# Side-chain changes in a minibinder against the archaeal replication factor C small subunit

An arginine stood out at the binding site on the archaeal replication factor C small subunit, projecting from a helix beside a stretch of nonpolar surface. The starting design, a 65-residue minibinder, laid two helices across this site. No experimental measurements were used, and all structures and binding effects were computational predictions.

Target sequence: MIELALSRKFVEARKKLHQLMISYGMSGEDVLIQMYRTIDSLQLSEREKVAVMDKIGEYNFRLVEGANELIQIEALLAQFLLIK

Starting binder sequence: SSNLSKPAKEYIKKKTLKNIETNYKSYIEAKEIFKKYGGPEPVEYIKKLFLKSLKENLELLKELD

Folding the sequences together gives this model.
Amino acid sequence: MIELALSRKFVEARKKLHQLMISYGMSGEDVLIQMYRTIDSLQLSEREKVAVMDKIGEYNFRLVEGANELIQIEALLAQFLLIK
Amino acid sequence: SSNLSKPAKEYIKKKTLKNIETNYKSYIEAKEIFKKYGGPEPVEYIKKLFLKSLKENLELLKELD
């Protein structure tokens, strides 16, 4: 039950991400800034918040190196599956 | 077209190869996670993203030759 609910929320998160980046033209950097600003409003433990921040920082570095924005943001979402 | 200096071409080539490496690493990491926890749709999507990016980078490398 919980795994199915997680999968449904993940599918919806991916759809929203694709809409923001493709339809509204948000850059990968803009998406990361939005994620960073909303972390404290999430129902996450302190350990989980630290893990999320660490991954956001890691993928921000990859974007600064010029890596493909859509690939990096999609891969970041995968990393979030490991945290929960 | 061919107005780039040799050092500029070498810099862009090195950066393009680094980008391919970084994107491949991210793709493989995400693919393995998605296979276990995300289902087949995200696996196919990130594969498409990587292959498109790889094609574009390979075309750029060809133009720098």
């Amino acid at each position: 039950m919980i795994e199915l609910a997680l999968s449904r929320k993940f599918v919806e998160a991916r759809k929203k991400l694709h809409q923001l980046m493709i339809s509204y033209g948000m850059s990968g950097e803009d998406v990361l800034i939005q994620m960073y600003r909303t972390i404290d409003s999430l129902q996450l433990s302190e350990r989980e918040k630290v893990a999320v921040m660490d991954k956001i920082g890691e993928y921000n570095f990859r974007l600064v190196e010029g890596a493909n924005e859509l690939i990096q943001i999609e891969a970041l979402l995968a990393q979030f599956l490991l945290i929960k | 077209s061919s107005n780039l200096s040799k050092p500029a071409k070498e810099y862009i080539k090195k950066k393009t190869l680094k980008n391919i490496e970084t994107n491949y690493k991210s793709y493989i990491e995400a693919k393995e996670i998605f296979k276990k926890y995300g289902g087949p749709e995200p696996v196919e999507y990130i594969k498409k993203l990587f292959l498109k990016s790889l094609k574009e980078n390979l075309e750029l490398l060809k133009e720098l030759d």

Each mutant was compared with the parent sequence, meaning the best design up to that point.

## K18R

Following K18R, predicted binding was essentially unchanged. Lys18, in the binder's first helix, had only grazed target Glu65, whereas arginine formed a salt bridge with it. The added charge pair brought no evident advantage and was not kept.

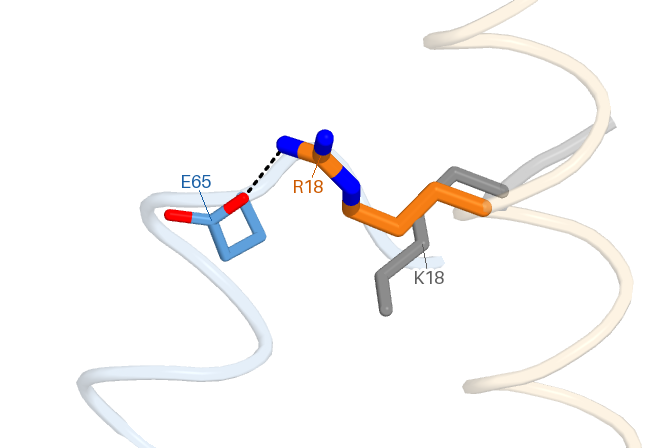
K18R beside target Glu65, with the old side chain in gray, the new one in orange and the target in blue. In every panel, a dashed line is a polar contact in that particular model; the text follows the consensus of the predictions, so the two can differ.

## L51I

With L51I, modelled binding stayed put. Neither side chain at this second-helix position made lasting contact with the target. Binder Ser53 lost its packing against target Asn68 at no apparent cost, and the parent sequence stood.

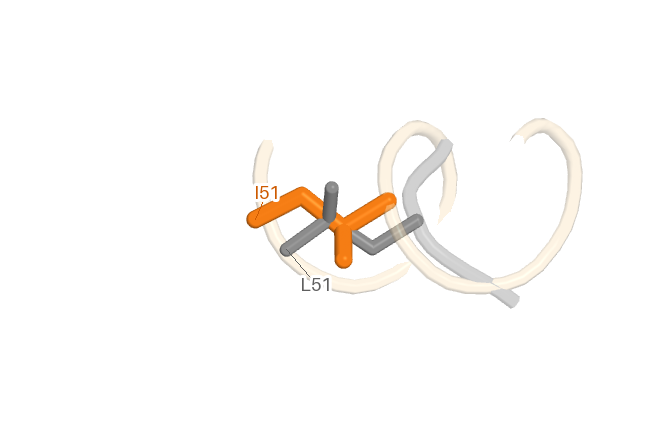
L51I, with no target residue near enough to be drawn.

## E29W

The E29W mutant was predicted to be strongly detrimental. Glu29, in the binder's first helix, had formed a salt bridge with target Arg62, while tryptophan lay against target Ala78, Gln79 and Leu82. Neither this packing nor a new salt bridge from binder Lys15 to target Glu65 appeared to make up for the lost pairing.

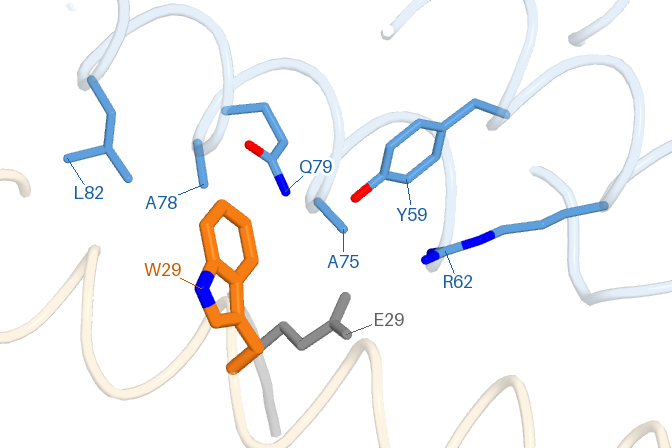
E29W among target Tyr59, Arg62, Ala78, Gln79 and Leu82.

## T22R

With T22R included, the binder was expected to underperform the parent sequence. Its first-helix Thr22 had rested against target Arg62 and Ala67. Arginine kept the Ala67 contact and formed a salt bridge with target Glu65, but no longer touched Arg62. A small, neutral residue may have been better suited beside that positive charge.

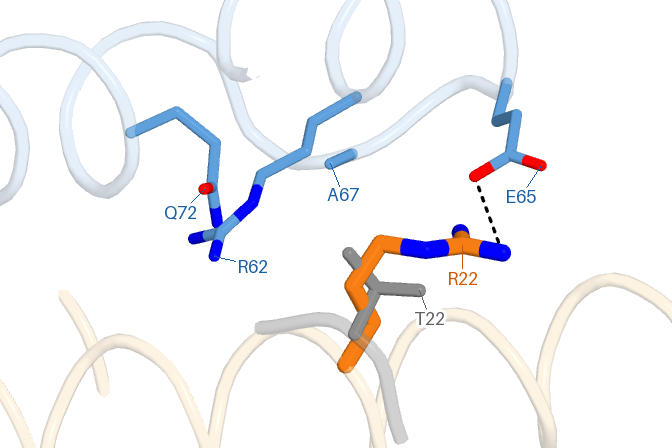
T22R with target Arg62, Glu65, Ala67 and Gln72.

## L49Q

Following L49Q, the complex showed impaired predicted binding. Leu49, in the binder's second helix, had packed against target Leu70 and Ile71, and glutamine reached both as well. The cost therefore probably came from placing a polar amide against nonpolar side chains.

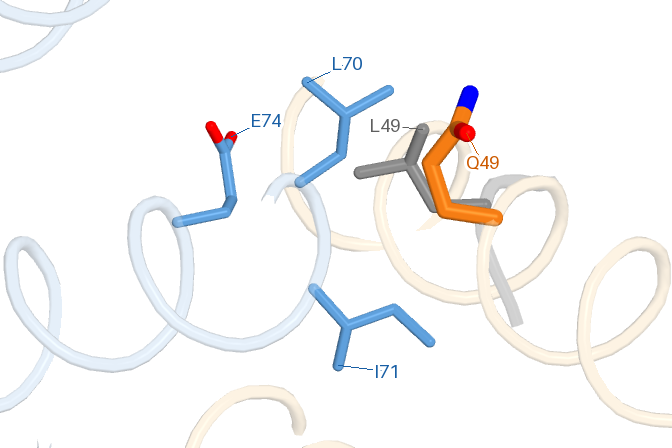
L49Q facing target Leu70, Ile71 and Glu74.

## L49F

With L49F, computed binding fell sharply. Phenylalanine retained the contact with target Leu70 but lost Ile71. Hydrophobicity alone seemed insufficient here, as a flat ring may not have fitted where the branched leucine did.

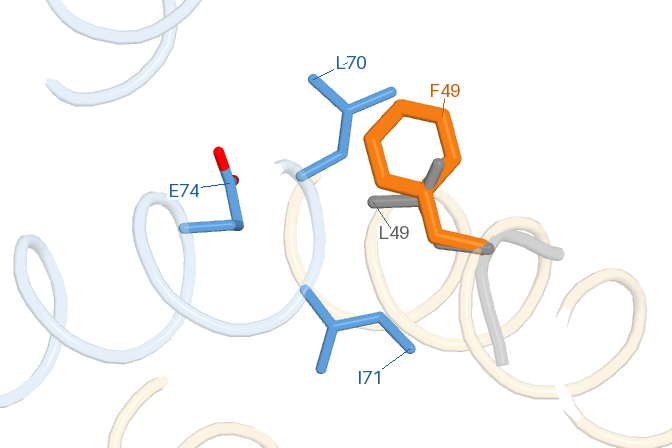
L49F near target Leu70, Ile71 and Glu74.

## K18Y

The prediction for K18Y was unfavorable. Tyrosine packed against target Glu65, which lysine had scarcely reached, and binder Ser53 lost contact with target Asn68. Since arginine had been tolerated, a flexible, positive side chain may have suited this acidic neighbor better than a ring.

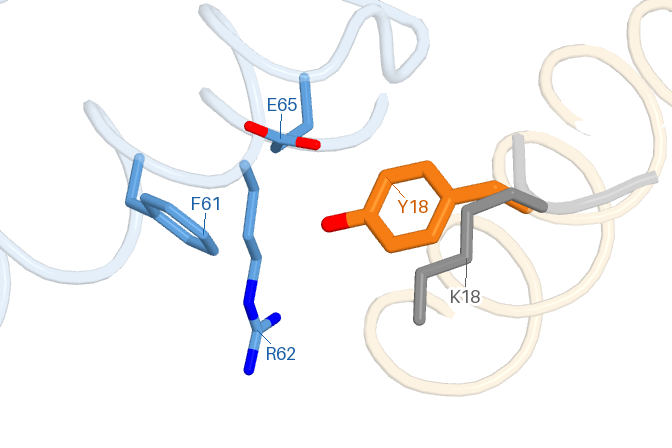
K18Y with target Phe61, Arg62 and Glu65.

## A30L

A binder carrying A30L was predicted to fall far short of the parent sequence. Its first-helix Ala30 had sat against target Ala75. The mutant could not be placed reliably on the target, so its contacts were unknown, but the close approach of two alanines plausibly left no room for leucine.

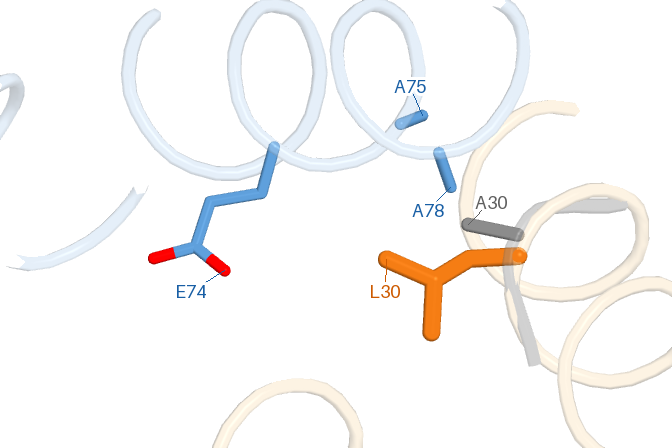
A30L with target Glu74, Ala75 and Ala78.

## F34L

Following F34L, the complex showed improved predicted binding. Phe34, in the binder's first helix, had touched target Phe10, Glu74, Ala78 and Leu81, of which leucine kept only Phe10 and Ala78. Binder Tyr45 meanwhile gained a hydrogen bond to target His18 and replaced binder Pro42 against target Arg14. The smaller side chain may have let the helices settle more favorably. F34L was carried forward in the parent sequence.

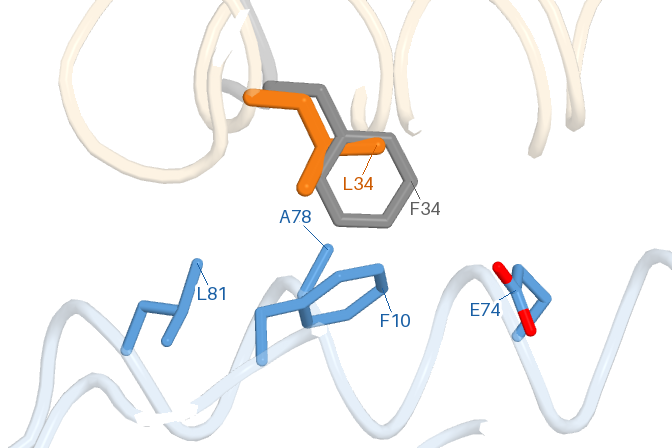
F34L among target Phe10, Glu74, Ala78 and Leu81.

## Y37L

With Y37L, modelled binding held roughly steady. The binder's first-helix Tyr37 had lain against target Arg8, Leu81 and Leu82, while leucine reached only Leu81. The ring's extra contacts apparently contributed little, and the change was not adopted.

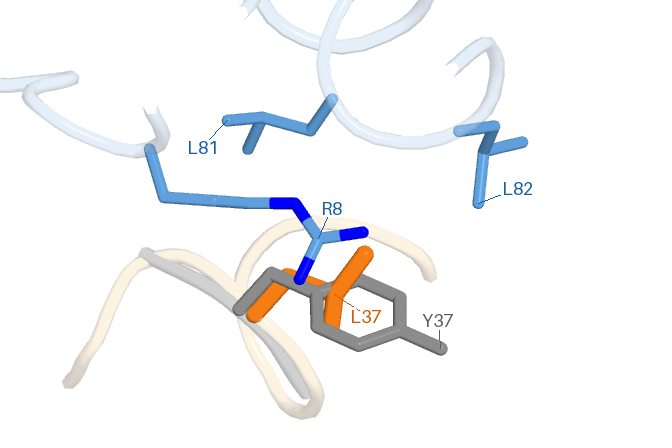
Y37L beside target Arg8, Leu81 and Leu82.

## I46H

The I46H mutant was computed to be detrimental. Ile46, in the binder's second helix, had contacted target Glu74 and Ala75, but histidine kept only Glu74. Binder Phe50 also parted from target Ile71. The lost nonpolar packing may have outweighed a new hydrogen bond between binder Tyr45 and target Glu74.

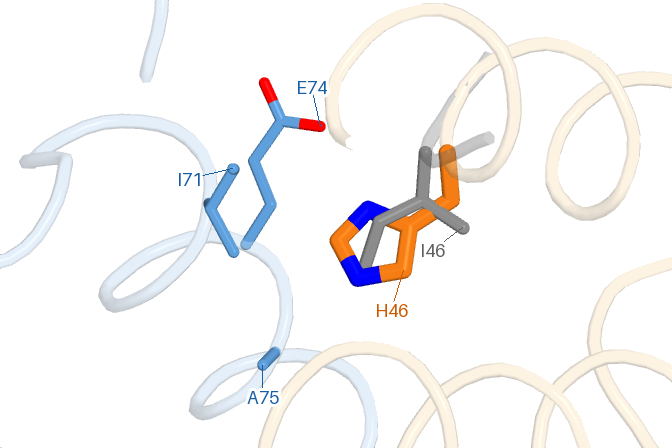
I46H with target Ile71, Glu74 and Ala75.

## L49E

With L49E included, predicted binding was far weaker than for the parent sequence. Glutamate touched target Leu70 but not Ile71, and the salt bridge from binder Glu41 to target Arg14 disappeared. A carboxylate was probably costly on this nonpolar patch, particularly with target Glu74 nearby.

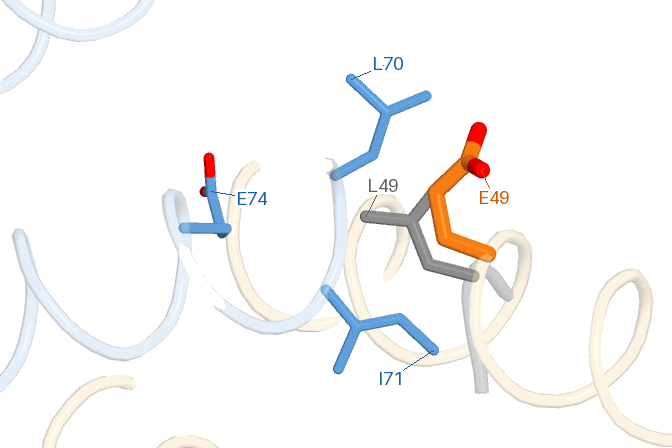
L49E opposite target Leu70, Ile71 and Glu74.

## N19D

Following N19D, modelled binding was impaired. The binder's first-helix Asn19 had formed a hydrogen bond with the backbone of Gly66 in a target loop. Aspartate merely rested against target Gly66 and Ala67. Its side chain lacks asparagine's hydrogen-bond donor, which likely explained the loss.

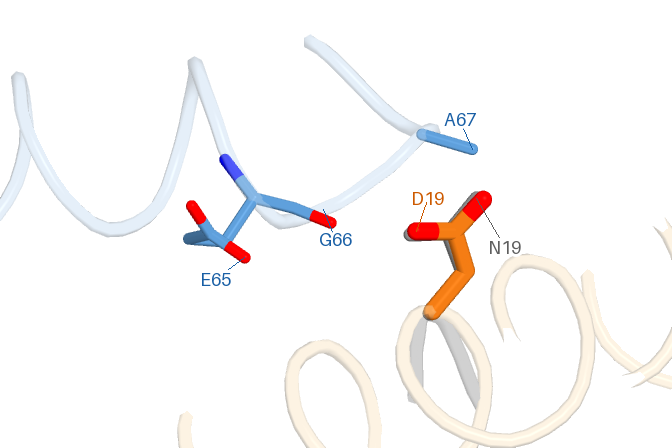
N19D beside target Glu65, Gly66 and Ala67.

## E29Q

With E29Q, predicted binding went down. In the parent sequence, Glu29 had a salt bridge to target Arg62 and a hydrogen bond to target Tyr59, though it lay near the like-charged target Glu58. Glutamine made only a hydrogen bond to Arg62. Together with E29W, this suggested that the negative charge was useful on balance.

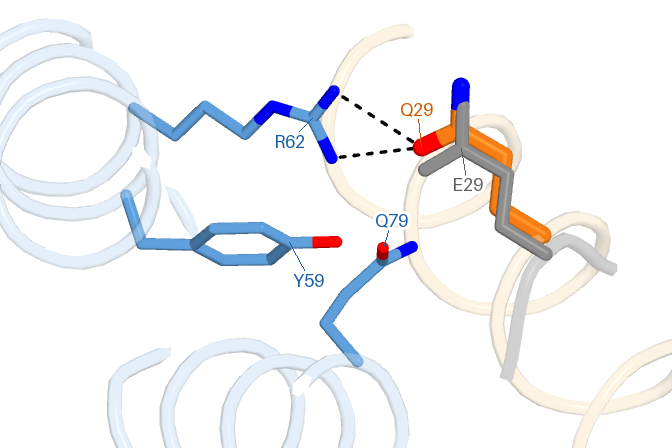
E29Q with target Tyr59, Arg62 and Gln79.

## N23Y

The computed verdict on N23Y was strongly unfavorable. Asn23, in the binder's first helix, had formed hydrogen bonds with target Gln72 and the backbone of target Asn68. Tyrosine preserved the packing against target Asn68 and Ile71 but lost these bonds, suggesting that the position called for a compact polar group.

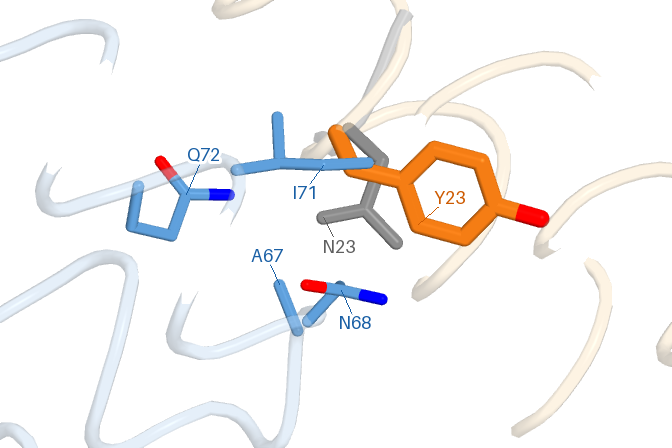
N23Y among target Ala67, Asn68, Ile71 and Gln72.

## L49Y

A binder carrying L49Y was expected to trail the parent sequence by a wide margin. Tyrosine held on to target Leu70 and lost Ile71, as phenylalanine and glutamate had. Glutamine had kept both and cost less, so reaching Ile71 with a nonpolar side chain appeared important.

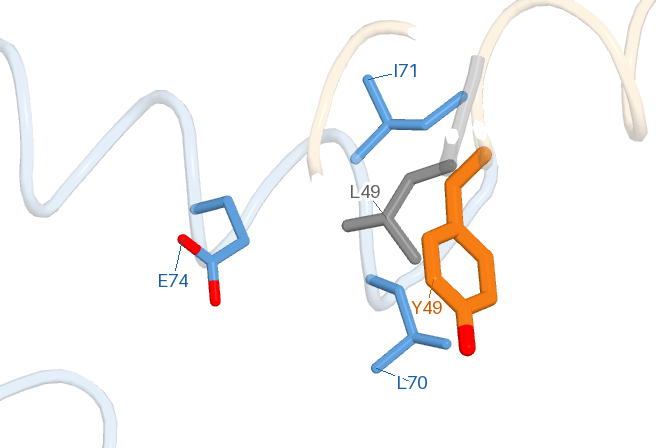
L49Y with target Leu70, Ile71 and Glu74.

## Y45H

Following Y45H, predicted binding improved. The binder's second-helix Tyr45 had packed against target Arg14, His18 and Glu74, with a hydrogen bond to His18. Histidine stayed against Arg14 and formed hydrogen bonds with both Arg14 and Glu74. Its ring can both donate and accept, which may have suited this oppositely charged pair well enough to offset the target contacts lost by binder Ile46 and Phe50. Y45H joined F34L in the parent sequence.

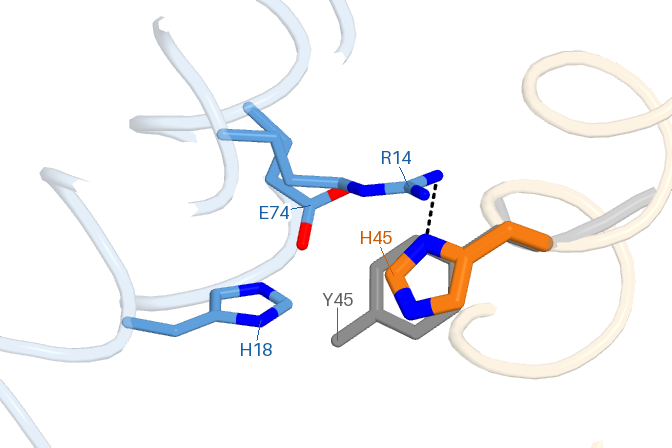
Y45H among target Arg14, His18 and Glu74.

## P42S

With P42S, computed binding stayed about level. Serine touched target Phe10 from the binder's second helix, as proline had. Binder Ile46 and Phe50 regained contact with target Glu74 and Ile71, respectively, without evident benefit, and the change was not kept.

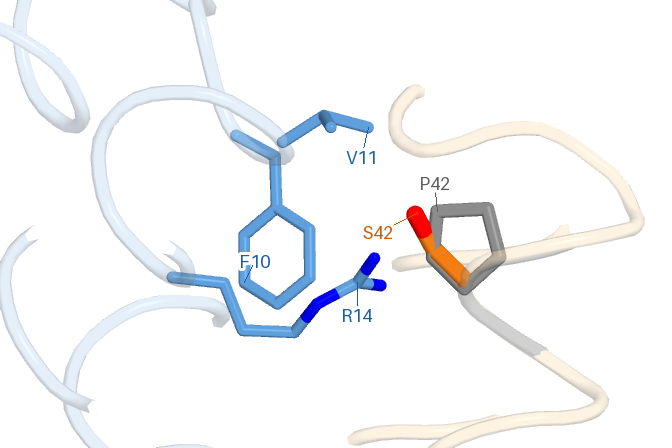
P42S beside target Phe10, Val11 and Arg14.

## The design combining F34L and Y45H

The best design carried F34L and Y45H. It was predicted to bind far better than the starting design, and its interface was modelled with confidence.

Final binder sequence: SSNLSKPAKEYIKKKTLKNIETNYKSYIEAKEILKKYGGPEPVEHIKKLFLKSLKENLELLKELD

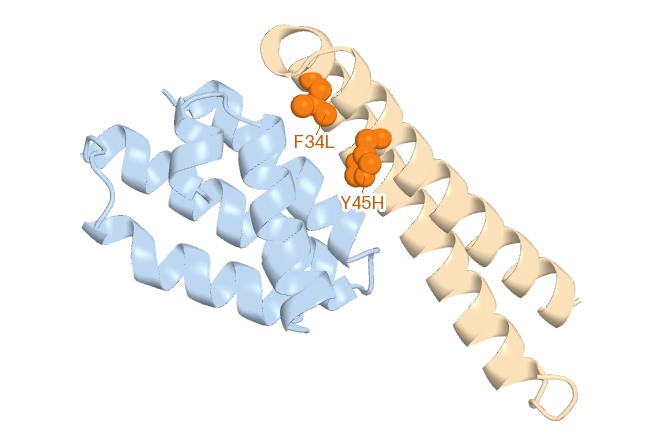
The final complex, with the target in pale blue, the binder in pale orange and the side chains changed by F34L and Y45H as orange spheres.

## What the target favored in a binder

On the polar side of the site, the predictions favored glutamate at binder position 29, paired with target Arg62, and asparagines at 19 and 23, bonded to the backbone of the target loop. Threonine was preferred over arginine at 22. Binder Ser26 formed hydrogen bonds with target Arg62 and Gln72, but was never varied.

On the nonpolar side, fit appeared to matter more than bulk. The predictions favored alanine at binder position 30 against target Ala75, leucine at 34 against target Phe10 and Ala78, and leucine at 49 across target Leu70 and Ile71. Binder Ile33 also packed here but went untested. Histidine was favored at 45, where it linked target Arg14 and Glu74, whereas isoleucine did better than histidine at 46.

Binder positions 37, 42 and 51 tolerated the changes tried, and 18 accepted arginine but not tyrosine. The predictions argued against aspartate at 19 and against removing the charge at 29, and most strongly against bulky replacements at 23, 29 and 30 and aromatic or acidic side chains at 49.